Designing a minibinder against a GYD domain-containing protein

The target is a GYD domain-containing protein from the Terrabacteria group, possibly just one domain of it: MLRPIPSAREGGTEMPVYVTLIKWTDQGRKAAADLPARVAQVDQRIQQAGGKVLGNYLTMGRFDQVAVIEVPDDETAAKLAIVVAGRGNATTETLRAFTMEEMKKLI

The starting design is a 94-residue minibinder: DFLRSVDAVIRAIQRVFQNADDTGRLDADDIKRSLRRTLSREKRIARRAGNRAGQRAVNIAEDFVDELVDDFVAEARAAAANAASAADDDDADD

A model of the two together, with the target as the first chain:
């Protein structure tokens, strides 16, 4: 598993990237004092799933947060989204994203 | 398509938890039954629509029913205990 095939640049062997668009619910807003702890718990679950947080941003506008993460596959991303968002503190939309390097292979 | 189906399934789960929270009924077995019924309904809707991604999303969520409900109940009970403790002690003297 460690050694990706160096052949093709095709996978680059790096994990897929996902962008999560987050809107806080009324429930999440009422529990805002717990937000740092919830973020830390989410970070731990991502790491336990073999992933990494590439960025996490508080945003102004249509969404309250944007997170960019790497996890092994769509199924892992789905499991994380279900476990994290299922608590009802936020609604989420999850997007599969491609790096600029991956985009070059798609063009 | 699959990720959109996952987002829709998450919203269905959140409705079950919102209803349990609104009624104050924190019986894990009852909530698990309700969530399984909701997921079964979502799967039937997806199947009738030929939505394979939706069926896959529901199948994944079904594997997490116990964890989701147990976590939800534990958090809801902890929040209720904190609220009761704060009202009890601080209320008496000031």
């Amino acid at each position: 598993m460690l050694r990706p095939i160096p052949s093709a640049r095709e996978g680059g062997t790096e994990m897929p990237v996902y962008v999560t668009l987050i809107k806080w619910t009324d429930q999440g807003r009422k529990a805002a004092a717990d937000l740092p702890a919830r973020v830390a718990q989410v970070d731990q679950r991502i790491q336990q799933a073999g992933g990494k947080v590439l960025g996490n941003y508080l945003t102004m506008g249509r969404f309250d947060q944007v997170a960019v993460i790497e996890v092994p596959d769509d199924e892992t991303a789905a499991k994380l989204a279900i476990v994290v968002a299922g608590r009802g503190n936020a609604t989420t939309e999850t997007l599969r994203a491609f790096t600029m390097e991956e985009m070059k292979k798609l063009i | 398509d699959f990720l959109r189906s996952v987002d829709a399934v998450i919203r269905a789960i959140q409705r079950v938890f919102q209803n349990a929270d609104d009624t104050g009924r924190l019986d894990a077995d009852d909530i698990k039954r309700s969530l399984r019924r909701t997921l079964s309904r979502e799967k039937r809707i997806a199947r009738r629509a030929g939505n394979r991604a939706g069926q896959r999303a529901v199948n994944i969520a079904e594997d997490f029913v116990d964890e989701l409900v147990d976590d939800f109940v534990a958090e809801a009970r902890a929040a209720a205990a904190n609220a009761a403790s704060a009202a009890d002690d601080d209320d008496a003297d000031d």

The site centres on a target helix running from about Asp74 to Ala85, which offers the nonpolar side chains of Ala78, Ala81, Ile82 and Val83. A loop from Gly86 to Asn89 follows, then a strand from Ala90 to Arg96. Tyr18 on another strand and helical residues between Gln27 and Arg45 complete the surface. The binder meets it with helices 1 and 3.

All structures here are computed, and so is every verdict on whether a change helps, harms or leaves binding alone; nothing is measured. Each mutant is built on the best design so far and compared with it.

Mutant 1. The change p.Leu3Val, in helix 1, is predicted to be deleterious. The binder's Leu3 lies against Tyr18, Thr94, Leu95 and Arg96 on the target's strands, whereas the shorter valine reaches only Thr94. Binder Asp7 also loses its contact with target Glu93 and its hydrogen bond to the Thr94 backbone, so leucine's reach probably helps seat this end of the helix. A new salt bridge from binder Arg56 to target Glu75 evidently does not compensate, and the starting design stays.

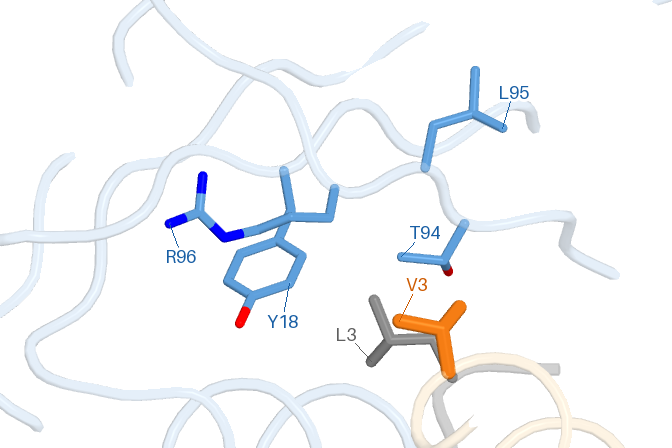
The p.Leu3Val change, with the old side chain in gray, the new one in orange, and target Tyr18, Thr94, Leu95 and Arg96 in blue. Throughout, dashed lines are the polar contacts of just the one model drawn; the text goes by what most predictions agree on, which may be fewer bonds.

Mutant 2. Combining p.Phe2Trp in helix 1 with p.Glu75Tyr in helix 3 gives a far poorer predicted binder. Tryptophan touches target Asp74 and Ala78, just as phenylalanine does. At binder position 75, tyrosine gives up glutamate's salt bridge with target Arg87 and rests against Gln27 instead. The lost charge pair or the bulkier rings could be responsible, but the two changes cannot be separated, and neither is kept.

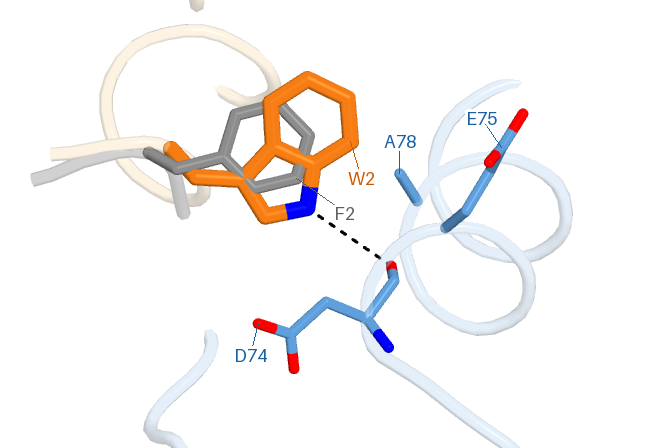
The p.Phe2Trp change beside target Asp74, Glu75 and Ala78.

Mutant 3. With p.Gln14Asn, in helix 1, the design is a better predicted binder. Glutamine hydrogen-bonds to the target backbone at Ala85 and Ala90 and leans on Gly86 and Gly88. Asparagine retains those hydrogen bonds and also bonds to the backbone of Gly88. The same amide on a shorter stem seems to fit this loop more closely, with less flexibility to give up on binding. This becomes the best design so far.

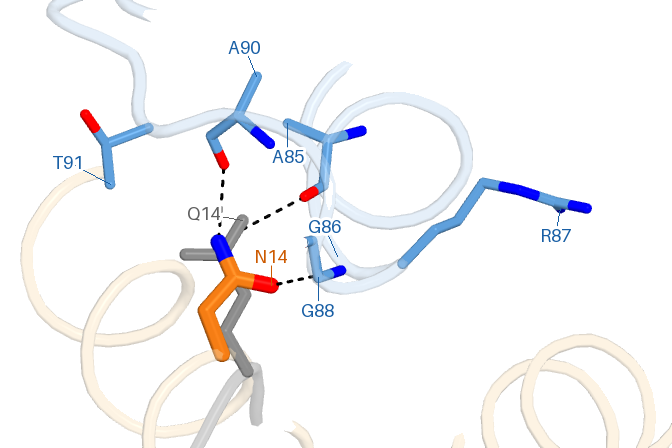
The p.Gln14Asn change with target Ala85, Gly86, Arg87, Gly88, Ala90 and Thr91.

Mutant 4. The helix 3 pair p.Asp71Ala and p.Ala79Asn is predicted to be beneficial. Binder Asp71 forms a salt bridge with target Arg87, and alanine stays in contact with that arginine without the charge. Binder position 79 goes from having no lasting contact to grazing target Gln27, Lys30 and Ala31. These contacts do not readily explain the gain, and neither change can be credited alone, though this salt bridge appears dispensable. Both changes are carried forward.

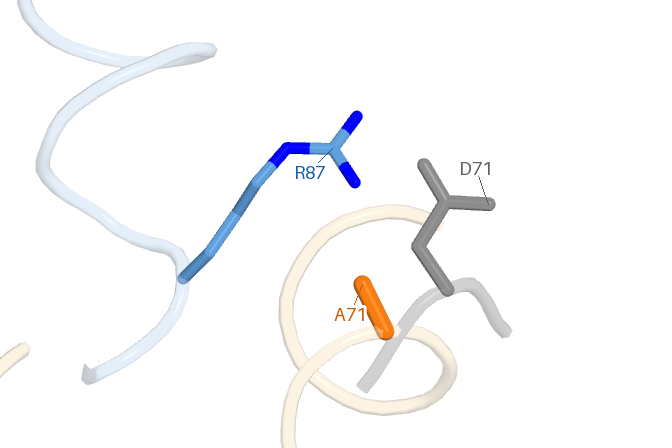
The p.Asp71Ala change next to target Arg87.

Mutant 5. Introducing p.Glu75Gln in helix 3 yields a better predicted binder. In the best design so far, this glutamate touches target Gln27, pairs with Arg38 and hydrogen-bonds to Asn89. Glutamine drops the polar links and lies against Gln27 and Ala31, while binder Asn79 now hydrogen-bonds to the target's Gln27 backbone and contacts Lys30. Binder Asn14 meanwhile trades its bond to target Ala85 for contact with Thr91. A neutral amide may let the far end of helix 3 settle against the target, and the change is kept.

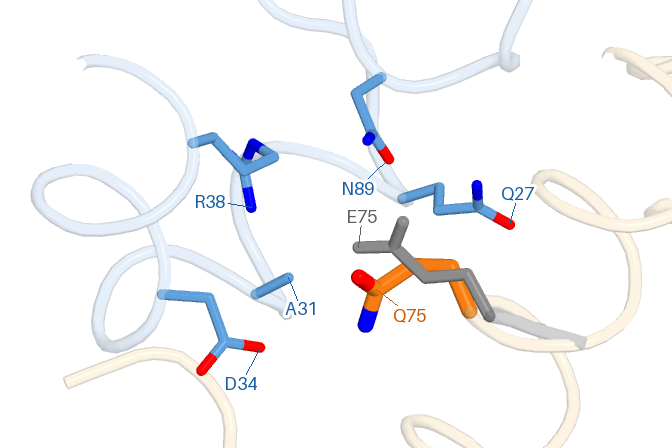
The binder's p.Glu75Gln change among target Gln27, Ala31, Asp34, Arg38 and Asn89.

Mutant 6. The change p.Phe64Tyr, in helix 3, is predicted to be neutral. Phenylalanine sits against target Lys79 and Val83, and tyrosine holds on to Val83 alone. The added hydroxyl finds no hydrogen-bond partner on the target, which suggests it is tolerated but adds nothing. Phe64 stays.

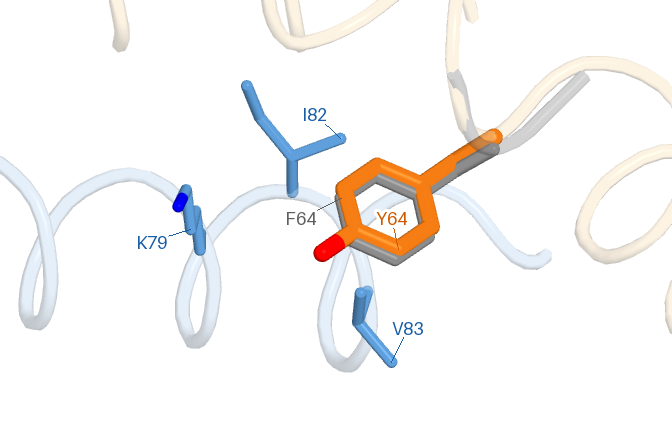
The p.Phe64Tyr change with target Lys79, Ile82 and Val83.

Mutant 7. Together, p.Leu68Asp and p.Asn82Arg in helix 3 are predicted to be strongly deleterious. Binder Leu68 covers target Ile82, Val83 and Gly86. Aspartate leaves that patch for a salt bridge with target Arg45, and binder Val6 and Ala61 also lose touch with target Ile82. The new arginine pairs with target Asp34, where the asparagine has no stable partner. The added charge pairs apparently cannot replace the nonpolar packing, though this mutant alone cannot apportion the blame. Both changes are discarded.

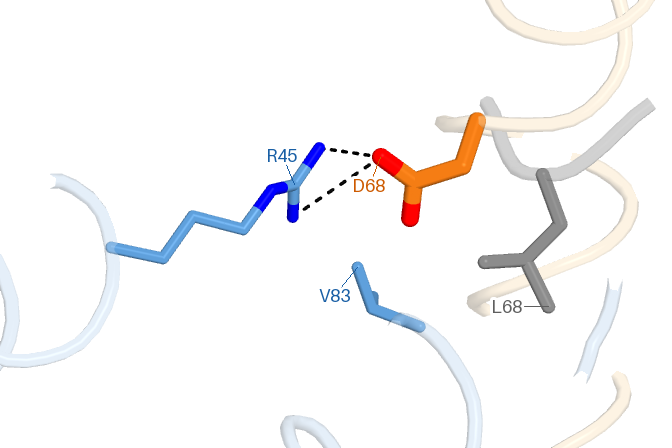
The p.Leu68Asp change near target Arg45 and Val83, with the old binder laid onto the new pose.

Mutant 8. On its own, p.Leu68Asp makes a poorer predicted binder. Aspartate again abandons target Ile82, Val83 and Gly86, this time pairing with Arg87. Binder Asn14 loses its hydrogen bond to target Ala90, and binder Asp21 and Asp22 end up near the like-charged target Asp26. A short, charged side chain is probably a poor cover for this nonpolar patch, so Leu68 is retained.

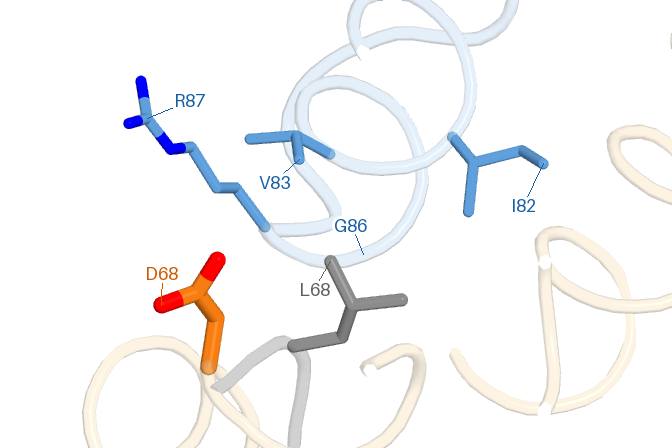
The p.Leu68Asp change with target Ile82, Val83, Gly86 and Arg87.

Mutant 9. At the same position, p.Leu68Lys gives a much poorer predicted binder. Lysine preserves leucine's contacts with target Ile82 and Gly86 and hydrogen-bonds to the backbone of Ile82 and Val83. However, binder Phe64 comes off target Lys79, and binder Ala71 off target Arg87. A likely reading is that stripping water from a charge here costs more than the hydrogen bonds repay. The change is dropped.

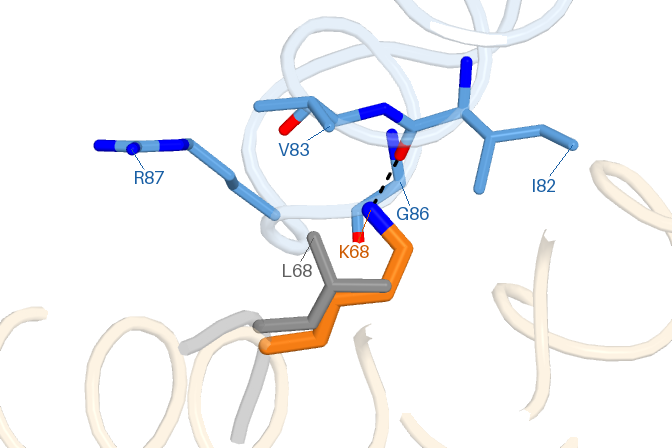
The p.Leu68Lys change with target Ile82, Val83, Gly86 and Arg87.

Mutant 10. Pairing p.Phe2Leu in helix 1 with p.Leu68Asp is predicted to be highly deleterious. Leucine at position 2 keeps the ring's contacts with target Asp74 and Ala78 and adds Glu75, while binder Asp68 turns from the nonpolar patch to target Arg45. Along the target strand, binder Leu3 shifts from Arg96 to Thr94, and binder Asp7 leaves Glu93. The drop exceeds that of p.Leu68Asp alone, hinting that Phe2 is the better fit, at least in this background. Neither change is kept.

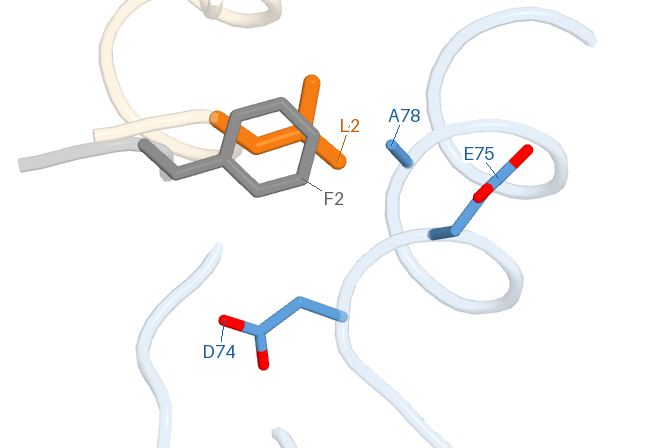
The p.Phe2Leu change beside target Asp74, Glu75 and Ala78.

Mutant 11. The design carrying p.Arg56Lys and p.Leu68Asp, both in helix 3, is a poorer predicted binder. Lysine maintains arginine's salt bridge with target Glu75, as might be expected when the charge is conserved. Aspartate behaves as in mutant 8, exchanging the nonpolar patch for target Arg87, and binder Asn14 again loses its bond to target Ala90. The similar outcome suggests that position 68 accounts for most of the harm. The best design so far stands.

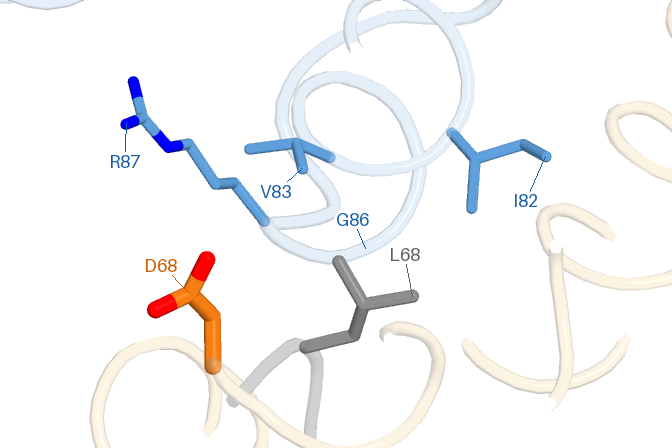
The p.Leu68Asp change alongside target Ile82, Val83, Gly86 and Arg87.

Mutant 12. The helix 3 changes p.Leu68Asp and p.Ala76Leu are jointly predicted to be strongly deleterious. Of Leu68's partners on the target, aspartate only brushes Val83. Binder Ala76 makes a backbone hydrogen bond to target Gln27, but leucine there has no persistent contact, and the salt bridge from binder Arg56 to target Glu75 also disappears. Extra bulk at position 76 may shift the helix and compound the loss of Leu68. Both changes are set aside.

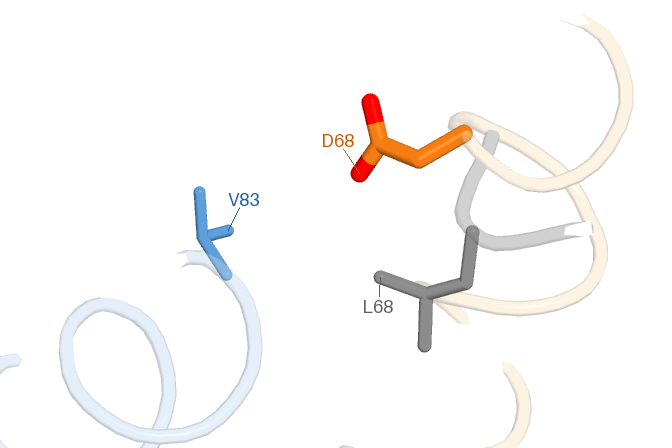
The p.Leu68Asp change near target Val83, with the old binder superimposed on the new pose.

Mutant 13. In the binder's C-terminal loop, p.Asp93Ile is predicted to be neutral. Neither side chain makes lasting contact with the target, which probably explains why so large a chemical change matters so little. Binder Phe64 loses contact with target Lys79 at no evident cost. Asp93 stays.

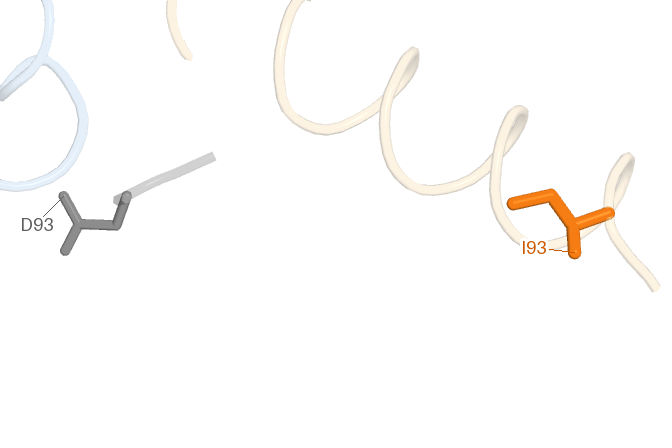
The p.Asp93Ile change, with the old binder laid onto the new pose and no target residue close enough to draw.

Mutant 14. Next door, p.Ala92Gly gives an about equally good predicted binder. This loop position has no steady partner on the target as either alanine or glycine. The contact between binder Phe64 and target Lys79 again lapses, as in mutants 6 and 13, so it seems to be a minor one. The change is not carried forward.

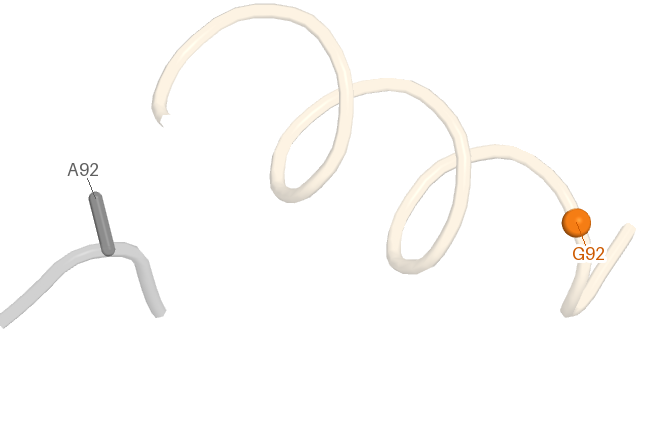
The p.Ala92Gly change, with the old binder overlaid on the new pose and no target residue near enough to show.

Mutant 15. Back in helix 3, p.Leu68Tyr produces a far poorer predicted binder. Tyrosine touches target Ile82, Val83 and Gly86, as leucine does, so its own contacts do not explain the result. Elsewhere, binder Ile13 leaves target Gly86, binder Ala61 leaves target Ile82, and binder Asn14 loses its hydrogen bond to target Ala90. The large ring may prop the surfaces apart. With the aspartate and lysine results, this suggests that the position needs both nonpolar character and moderate size, and Leu68 remains.

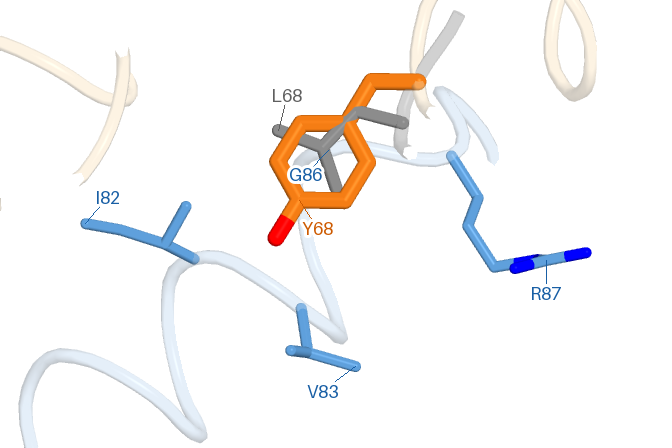
The p.Leu68Tyr change with target Ile82, Val83, Gly86 and Arg87.

Mutant 16. The change p.Ala61Leu, in helix 3, is predicted to be highly deleterious. Both side chains touch target Ile82, but with leucine the contacts of helix 1 rearrange. Binder Val6 loses target Ile82, binder Ile13 loses target Gly86, and binder Leu3 leaves target Arg96 while picking up Asp74, Ala78 and Thr94. The space around Ile82 is probably already full, so added bulk displaces the neighbours. Ala61 is retained.

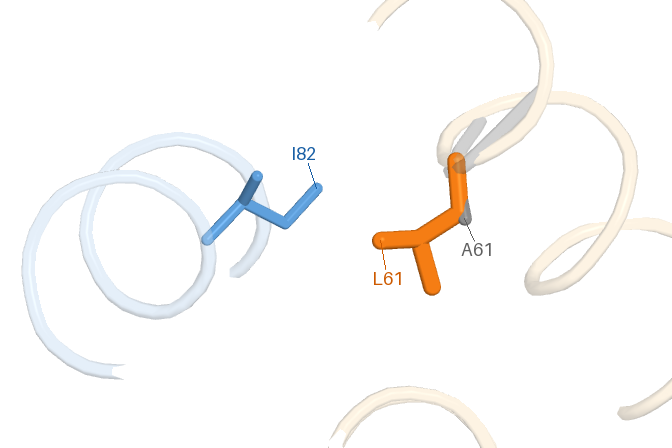
The p.Ala61Leu change next to target Ile82.

Mutant 17. With p.Phe2Leu in helix 1 and p.Ile60Asn in helix 3, the design is a poorer predicted binder. Leucine again adds target Glu75 to phenylalanine's contacts with Asp74 and Ala78. Binder Ile60 rests on target Lys79 and Ile82, whereas asparagine keeps Lys79, gives up Ile82 and hydrogen-bonds to Glu75. Thinner nonpolar cover on Ile82 is a plausible cause, but the change at position 2 may contribute too. Neither is adopted.

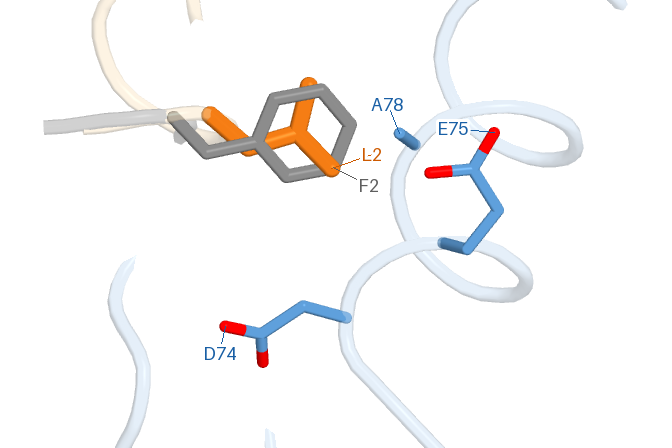
The p.Phe2Leu change with target Asp74, Glu75 and Ala78.

The best design overall is mutant 5, which carries p.Gln14Asn, p.Asp71Ala, p.Glu75Gln and p.Ala79Asn. It is a far better predicted binder than the starting design, and its interface is modelled with confidence.

Its sequence is: DFLRSVDAVIRAINRVFQNADDTGRLDADDIKRSLRRTLSREKRIARRAGNRAGQRAVNIAEDFVDELVDAFVAQARANAANAASAADDDDADD

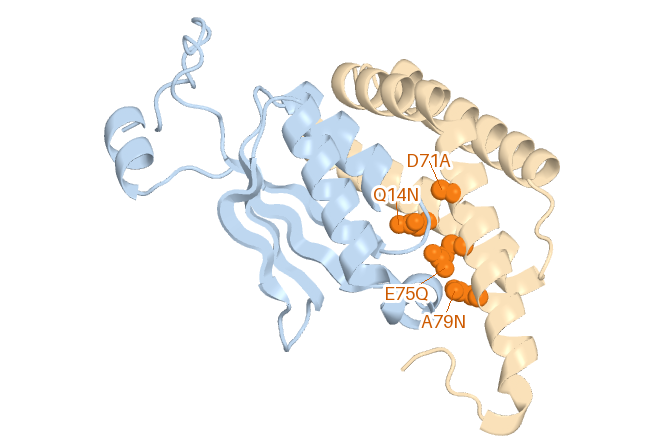
The whole final complex, with the target in pale blue, the binder in pale orange, and the side chains that differ from the start as orange spheres.

For this target, the predictions favor a snug nonpolar core around its Ile82, supplied by binder Val6, Ile10, Ile60, Ala61 and Leu68, with an aromatic ring at binder position 64 on target Val83. Leucine outperforms every alternative tried at 68, and small alanine does much better than leucine at 61. At the start of helix 1, leucine's reach toward the target's strands is preferred at position 3. Phenylalanine is the safest choice at 2, though its replacements appear only alongside other changes.

Around that core, the predictions favor neutral amides: Asn14 against the target backbone near Ala90, and Gln75 by target Gln27 and Ala31. Asn79 also reaches target Gln27, although its benefit is seen only together with Ala71. The final model also has salt bridges from binder Arg56 to target Glu75 and from binder Glu67 to target Arg45 and Arg87, and a hydrogen bond from binder Asp7 to the target's Thr94 backbone.

The predictions argue against a charge or a large ring at binder position 68, extra bulk at 61 and probably 76, and trading core packing for a new salt bridge or hydrogen bond. The changes tried at tail positions 92 and 93 make no appreciable difference to predicted binding.